# A nanobody on the helices of a tetratricopeptide repeat protein

The starting design was a nanobody modelled against a bacterial tetratricopeptide repeat protein, possibly a single domain of it. All structures and binding outcomes here were predicted by computer, not measured.

Target: MKNELLSQKIVDFTQKAKALMLNGNYQASINKYKEALDLLGEKAMNSKYAVMLFSGIGEIYFLQKKWEDALEYYGYAVNSDGGLGEPLIHLRLGQLRFELGHIEKAKDELLRAYMGGGDLMFKGEDPKYFQIICEIVCKASST

Starting nanobody: DVQLQASGGGSVQAGGSLRLSCVASQNSSIFFAMGWYRQVPGSQRERVALIAGDGEFYAGSVEGRFTISRDNAKNSIYLQMNNLKPEDSAVYYCRATSGGEYWGQGTQVTVSS

Computed backbone of the complex, before any changes:
Amino acid sequence: MKNELLSQKIVDFTQKAKALMLNGNYQASINKYKEALDLLGEKAMNSKYAVMLFSGIGEIYFLQKKWEDALEYYGYAVNSDGGLGEPLIHLRLGQLRFELGHIEKAKDELLRAYMGGGDLMFKGEDPKYFQIICEIVCKASST
Amino acid sequence: DVQLQASGGGSVQAGGSLRLSCVASQNSSIFFAMGWYRQVPGSQRERVALIAGDGEFYAGSVEGRFTISRDNAKNSIYLQMNNLKPEDSAVYYCRATSGGEYWGQGTQVTVSS
Repeated sequence: MKNELLSQKIVDFTQKAKALMLNGNYQASINKYKEALDLLGEKAMNSKYAVMLFSGIGEIYFLQKKWEDALEYYGYAVNSDGGLGEPLIHLRLGQLRFELGHIEKAKDELLRAYMGGGDLMFKGEDPKYFQIICEIVCKASST
Repeated sequence: DVQLQASGGGSVQAGGSLRLSCVASQNSSIFFAMGWYRQVPGSQRERVALIAGDGEFYAGSVEGRFTISRDNAKNSIYLQMNNLKPEDSAVYYCRATSGGEYWGQGTQVTVSS
């Protein structure tokens, strides 16, 4: 398959997946992301679409509170080309580690999210996630 | 349909070694991830080792003792398990992930004190 045709199909599947997710059709959305992953095969982890595809699936599982499934796919995202250091990915990894009881790993990931995206990453999130890193980052603001 | 065949389990004394093999019925290059999971009765399966892209990832309890490897020419992955401990006793499953998810039959590993 030519690279231009492949890219067009990936974009089309992703647009459909996002629309399905926004309408609450979670399994159908996951299926569209998975169709895109099937087109990439072993190249998926090194594709410029990797972070978007894996984090898309991870987010759908996160919204359903399926913590282990979400952690798996956000794990793929962070280990994909361009994934490491992305503040949203680290925010989600930290939240997932927290929910699974892995508090020290949660702190590490949430600190990475904070260092990359600042206070705004936590706006709208449950305050409990920011609170476990606050003794480190709030010290700096209380001066 | 993808079929995964796991083998290489057995009984061994603590401190011993085993090598697990998993062969895919299709060209394994379609999978973006392959790995090993283990399960003891009454517990959830836990991930032991994973190859995804160019990376290898291990559970903390096995890091430094287990090594995962992949041979795409043989459509296979392997798990070399050294310095085995009684807590490593479990049924070991191989798994492959593409757009779909595929599991092999388990192979029993038993480590006696």

Numbering runs sequentially along each chain, without an antibody scheme. In the binder's CDR1, Phe32 sat in a hydrophobic patch formed by the target's Leu37, Ala44, Met45, Phe54 and Tyr76, while Ser29 made a backbone hydrogen bond with target Glu42. Phe57 in CDR2 leaned on target Asn79. In CDR3, Arg95 formed a salt bridge with target Glu72, and Ser98 and Gly99 hydrogen-bonded to target Asp38.

Each trial changed the baseline, meaning the best design so far, and was compared with it.

## Asp38 and the hydrophobic patch

Trial 1 made the change G99A at the glycine whose backbone bonded to target Asp38. Predicted affinity fell sharply, and the variant had no reliable placement on the target. Alanine may have restricted the loop without offering the carboxylate a hydrogen bond in return.

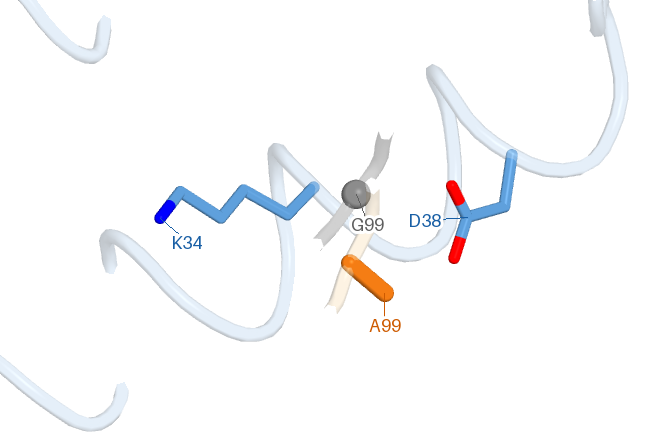
G99A beside target Lys34 and Asp38, with the old side chain gray, the new one orange and target residues blue. In every panel, a dashed line is a polar contact in that particular model; some don't hold up in repeat predictions, and the text doesn't count them.

Trial 2 paired F32L, in the hydrophobic patch, with G100Y, at a glycine that grazed target Asp38. The result was a much poorer predicted binder with an uncertain position. Losing the ring or crowding CDR3 could each have been responsible.

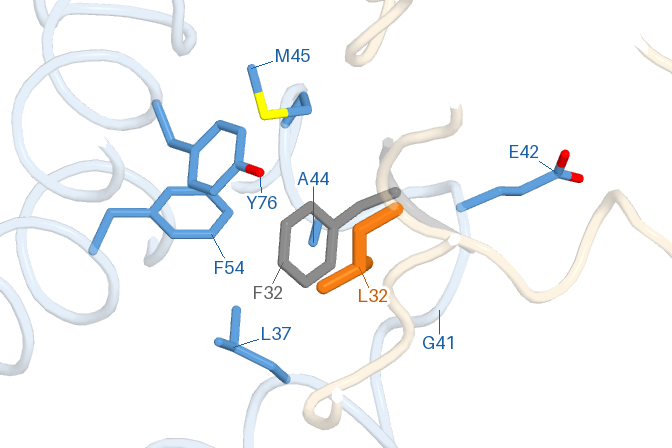
F32L laid onto the earlier design's pose, among target residues including Leu37, Met45, Phe54 and Tyr76.

Trial 3, A52G, removed a CDR2 methyl group that brushed target Met45. The predicted effect was negative, and no dependable pose emerged. So faint a contact explains little, though glycine may have loosened the loop.

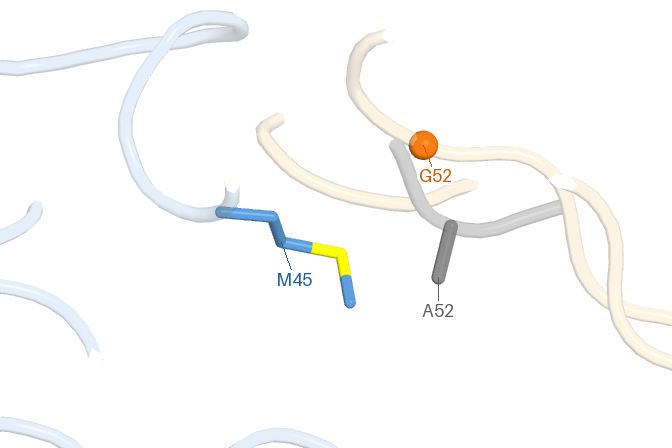
A52G near target Met45.

In trial 4, F32Y added a hydroxyl to the ring in the hydrophobic patch. Predicted affinity fell, and the binding position became unclear. Perhaps the polar tip fitted poorly as this baseline sat.

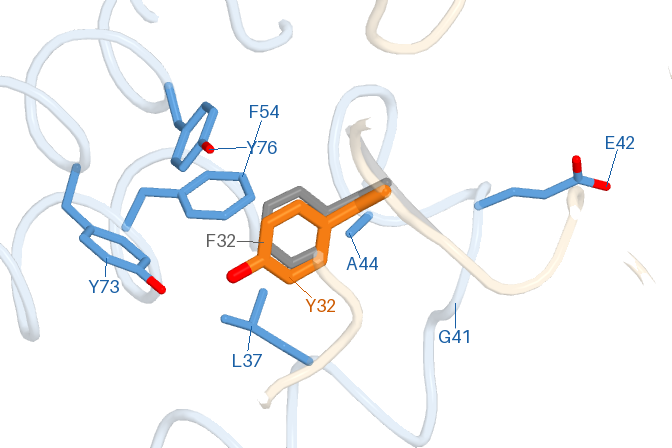
F32Y laid onto the earlier design's pose, near target Leu37, Phe54, Tyr73 and Tyr76.

Trial 5 combined F31L and F32L, replacing one ring that skimmed target Glu42 and another that filled the patch. The predicted effect was strongly negative, again without a trustworthy pose. Phe32 had more contact to lose, making it the likelier cause. After these trials, the starting design remained the baseline.

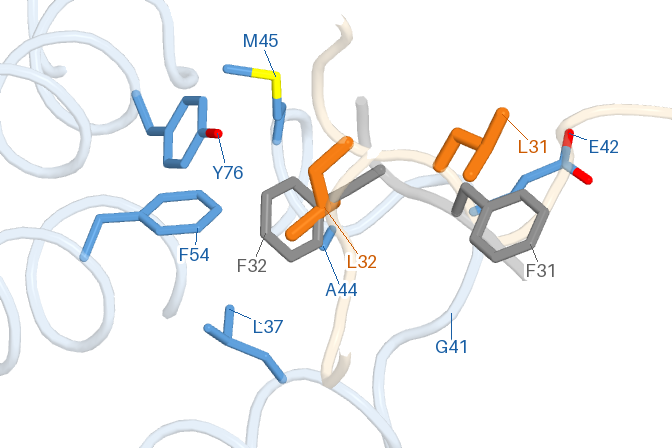
F31L and F32L with target residues including Glu42, Met45, Phe54 and Tyr76.

## Around Asn79 and Glu42

Trial 6 introduced G55F, where the glycine had no lasting contact, and T97V, where the threonine lightly met target Tyr73 and Tyr76. This was a better predicted binder and became the baseline. Phe55 took over from Phe57 against target Asn79, Val97 made only light contacts, and the binder's Asn72 gained a hydrogen bond to target Glu42. Added nonpolar surface plausibly helped, but neither change can be credited alone.

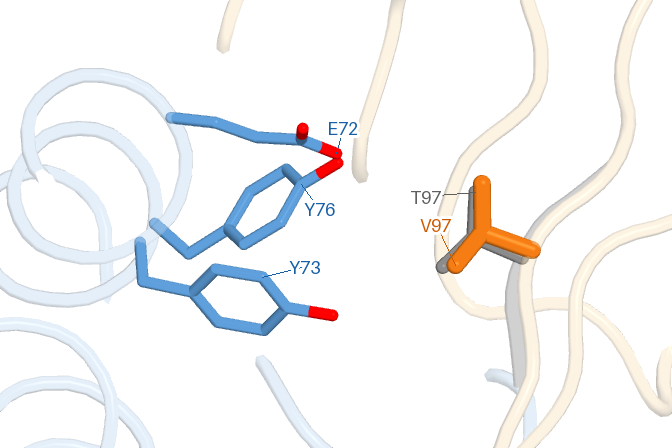
T97V near target Glu72, Tyr73 and Tyr76.

Trial 7 tried S29D, at the serine bonded to target Glu42, with F55T, at the ring resting on target Asn79. Predicted affinity was essentially unchanged, so the baseline stayed. Asp29 kept the backbone bond, which needs no particular side chain. Thr55 both touched Asn79 and hydrogen-bonded to it, perhaps making up for the missing ring in this pose.

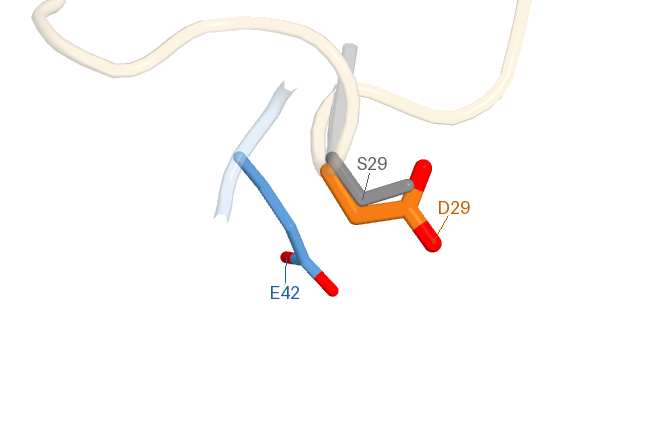
S29D next to target Glu42.

Trial 8 brought together I30R, at an isoleucine just reaching target Gly41 and Glu42, and G99S, at the glycine bonded to target Asp38. Predicted affinity rose, and both changes were carried forward. Arg30 lay against Glu42, while Ser99 both contacted and hydrogen-bonded to Asp38. Unlike alanine, serine has a hydroxyl to offer a carboxylate, which may explain the contrast with trial 1.

The binder also shifted. Its framework Arg47 gained a salt bridge to target Glu68, Ser29 lost its backbone bond, and Phe55 left target Asn79. The benefit may have come from this whole rearrangement.

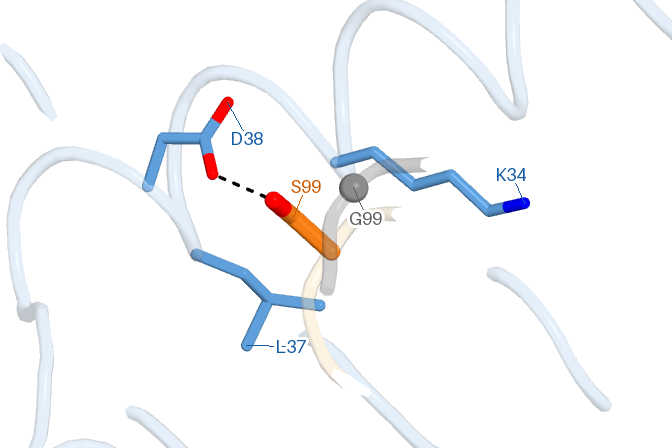
G99S beside target Lys34, Leu37 and Asp38.

## The patch and the surface around Leu71

Trial 9 combined F32L in the patch with F57N, at a ring that now lay against target Glu68, Leu71 and His102. The variant was a far poorer predicted binder. Leu32 reached only Met45 and Phe54 of the patch. Asn57 kept target Leu71 and hydrogen-bonded to target Arg97, but the binder's Arg47 lost its salt bridge to Glu68. New polar contacts apparently could not replace what was lost.

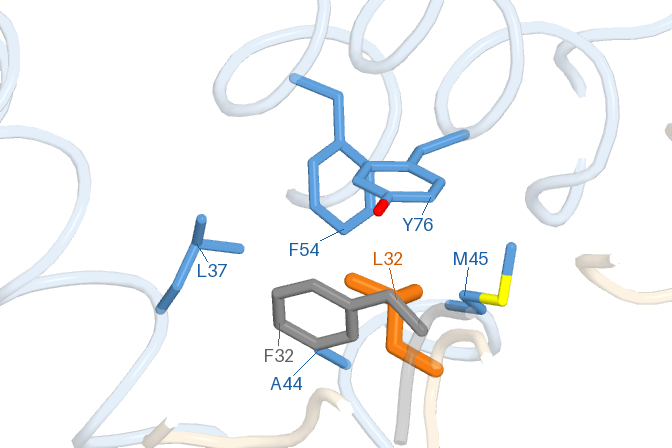
F32L facing target Leu37, Ala44, Met45, Phe54 and Tyr76.

Trial 10 tested F55A alone, removing the ring that had settled on target Leu71 and Gly75. Predicted affinity dropped steeply. The binder moved, Ala55 ended up at target Asn79, and Phe32 lost target Ala44 and Met45. Position 55 had accepted threonine earlier, so its ring seems to have become important in the newer pose.

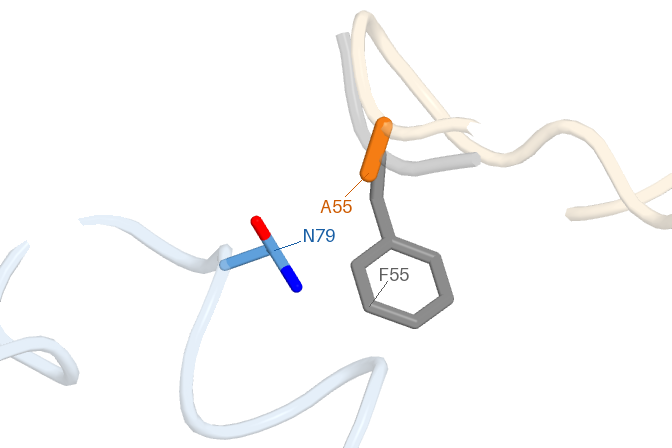
F55A near target Asn79, with the old binder laid onto the new pose.

In trial 11, F32V shortened the side chain in the patch, and G53Y enlarged a residue that only grazed target Asn79. The predicted effect was heavily negative, and the complex could not be placed with confidence. Valine may have underfilled the patch, or tyrosine may have crowded CDR2.

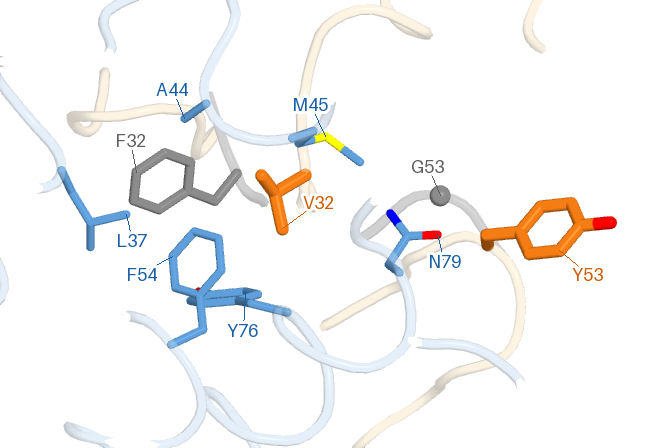
F32V and G53Y with target residues including Met45, Phe54, Tyr76 and Asn79.

Trial 12 joined F32L in the patch to E56D, at a residue whose backbone bonded to target Arg97. Once more, predicted affinity fell a long way. Asp56 kept that bond and added a salt bridge to target Lys105, but Leu32 lost target Leu37 and Ala44 while picking up Asn79. Leucine probably covered the patch less well than a flat ring, although it was never tested alone. The baseline was still the design from trial 8.

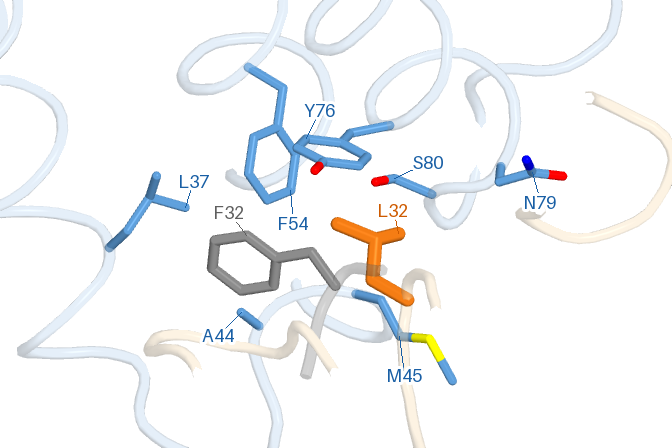
F32L among target residues including Leu37, Phe54, Tyr76 and Asn79.

## From Glu42 to Tyr76

Trial 13 made S29N, at a serine now in only faint contact with target Glu42, and F32Y, in the patch. The predicted effect was positive, and the pair entered the baseline. Asn29 remained peripheral and Tyr32 touched the same residues as phenylalanine had, so the contacts do not explain the gain. F32Y had been unfavorable in trial 4, which suggests that its effect depended on the pose or on the other changes.

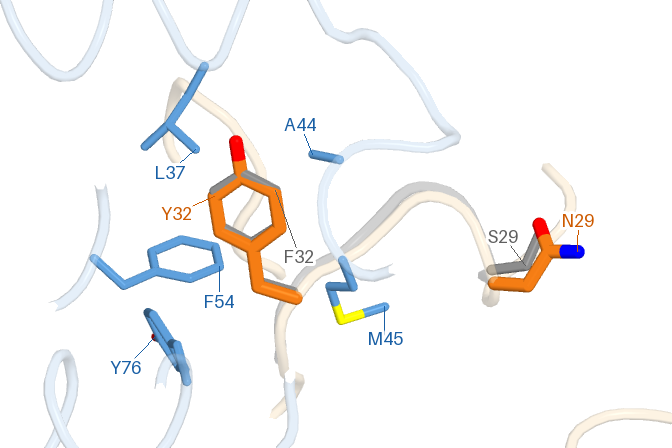
F32Y and S29N, with target Leu37, Ala44, Met45, Phe54 and Tyr76.

Trial 14 applied R30S and E56S to residues that met target Glu42 and Arg97, respectively. The predicted effect was neutral, and neither change was kept. Ser30 only brushed Glu42, while Ser56 preserved the backbone bond to Arg97. Neither long, charged side chain appeared essential.

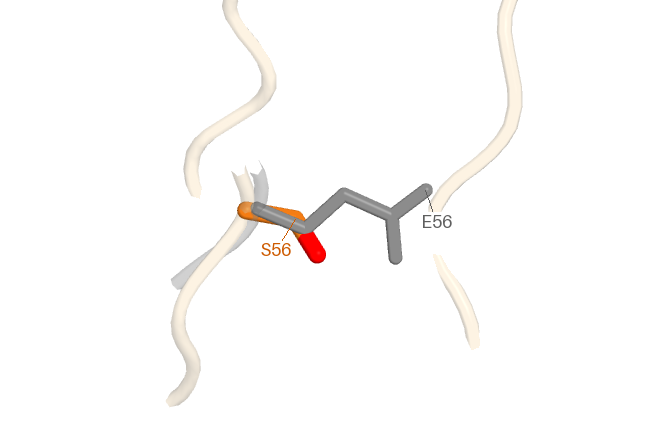
E56S, with no target residue close enough to be drawn.

Trial 15, A33G, took away a methyl group resting on target Tyr76. It gave a better predicted binder and a new baseline. Gly33 hardly contacted the tyrosine, but the binder's Phe55 now also reached target Val78. The extra room or flexibility may have let the loops settle more closely.

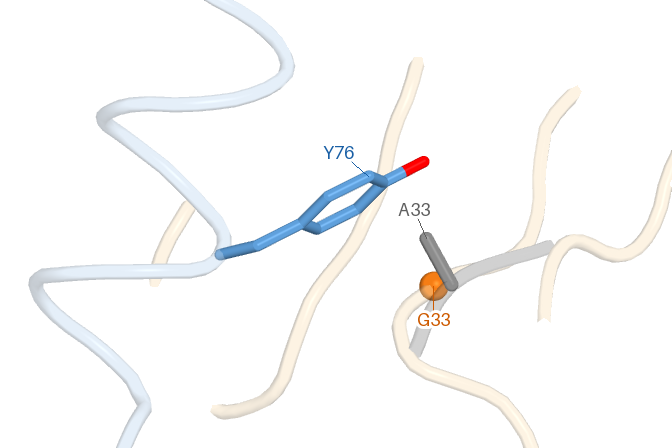
A33G beside target Tyr76.

Trial 16 enlarged two residues touching target Tyr76: Y32W in the patch and V97W in CDR3. Predicted affinity fell sharply, and the changes were dropped. Trp32 kept the tyrosine's partners, and Trp97 even added a hydrogen bond to target Tyr73. The contacts offer no clear cause, though two indole rings may have been too bulky.

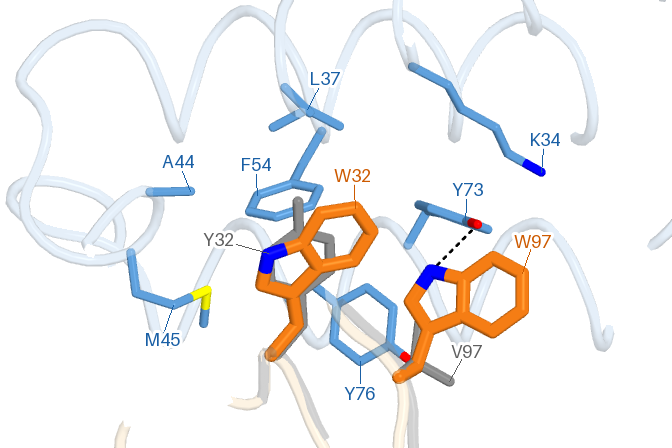
Y32W and V97W among target residues including Leu37, Phe54, Tyr73 and Tyr76.

## The whole interface

The best design came from trial 15 and carried S29N, I30R, F32Y, A33G, G55F, T97V and G99S. It was a far better predicted binder than the start, with a confidently modelled interface.

Final nanobody: DVQLQASGGGSVQAGGSLRLSCVASQNSNRFYGMGWYRQVPGSQRERVALIAGDFEFYAGSVEGRFTISRDNAKNSIYLQMNNLKPEDSAVYYCRAVSSGEYWGQGTQVTVSS

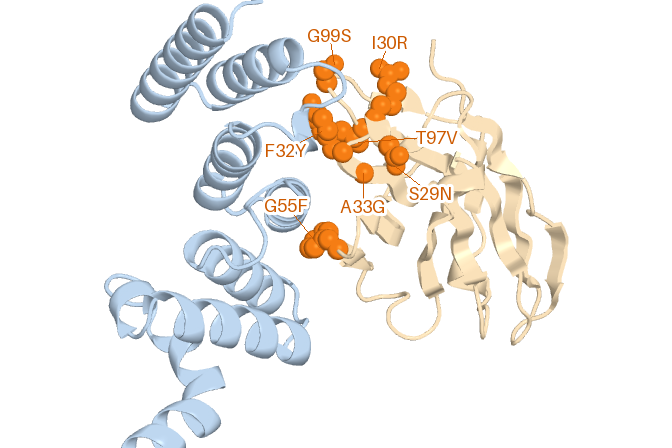
The final complex, with the target pale blue, the binder pale orange and side chains that differ from the start as orange spheres.

The predictions favor three aromatic anchors on the binder. Position 32 suits tyrosine or phenylalanine, depending on context, against target Leu37, Met45, Phe54 and Tyr76. Phe55 covers target Leu71, Gly75, Val78 and Leu93, while Phe57 lies against target Glu68, Leu71, Leu100 and His102. Around Tyr76, modest residues are favored, with glycine at binder position 33, alanine at 52 and valine at 97.

The modelled polar contacts call for positive charge facing the target's acidic helix. Binder Arg47 pairs with Glu68, Asp69 and Glu72, and Arg95 also pairs with Glu72. Binder Glu63 meets target Lys105, and a small hydrogen-bond donor, Ser99, suits target Asp38. Binder positions 29, 30 and 56 look more tolerant.

The predictions argue against alanine at 55 in the final pose and, judging from the starting design, against alanine at 99 and glycine at 52. Leucine, valine or tryptophan at 32, asparagine at 57 and tryptophan at 97 also look best avoided, though each was tried only alongside another change.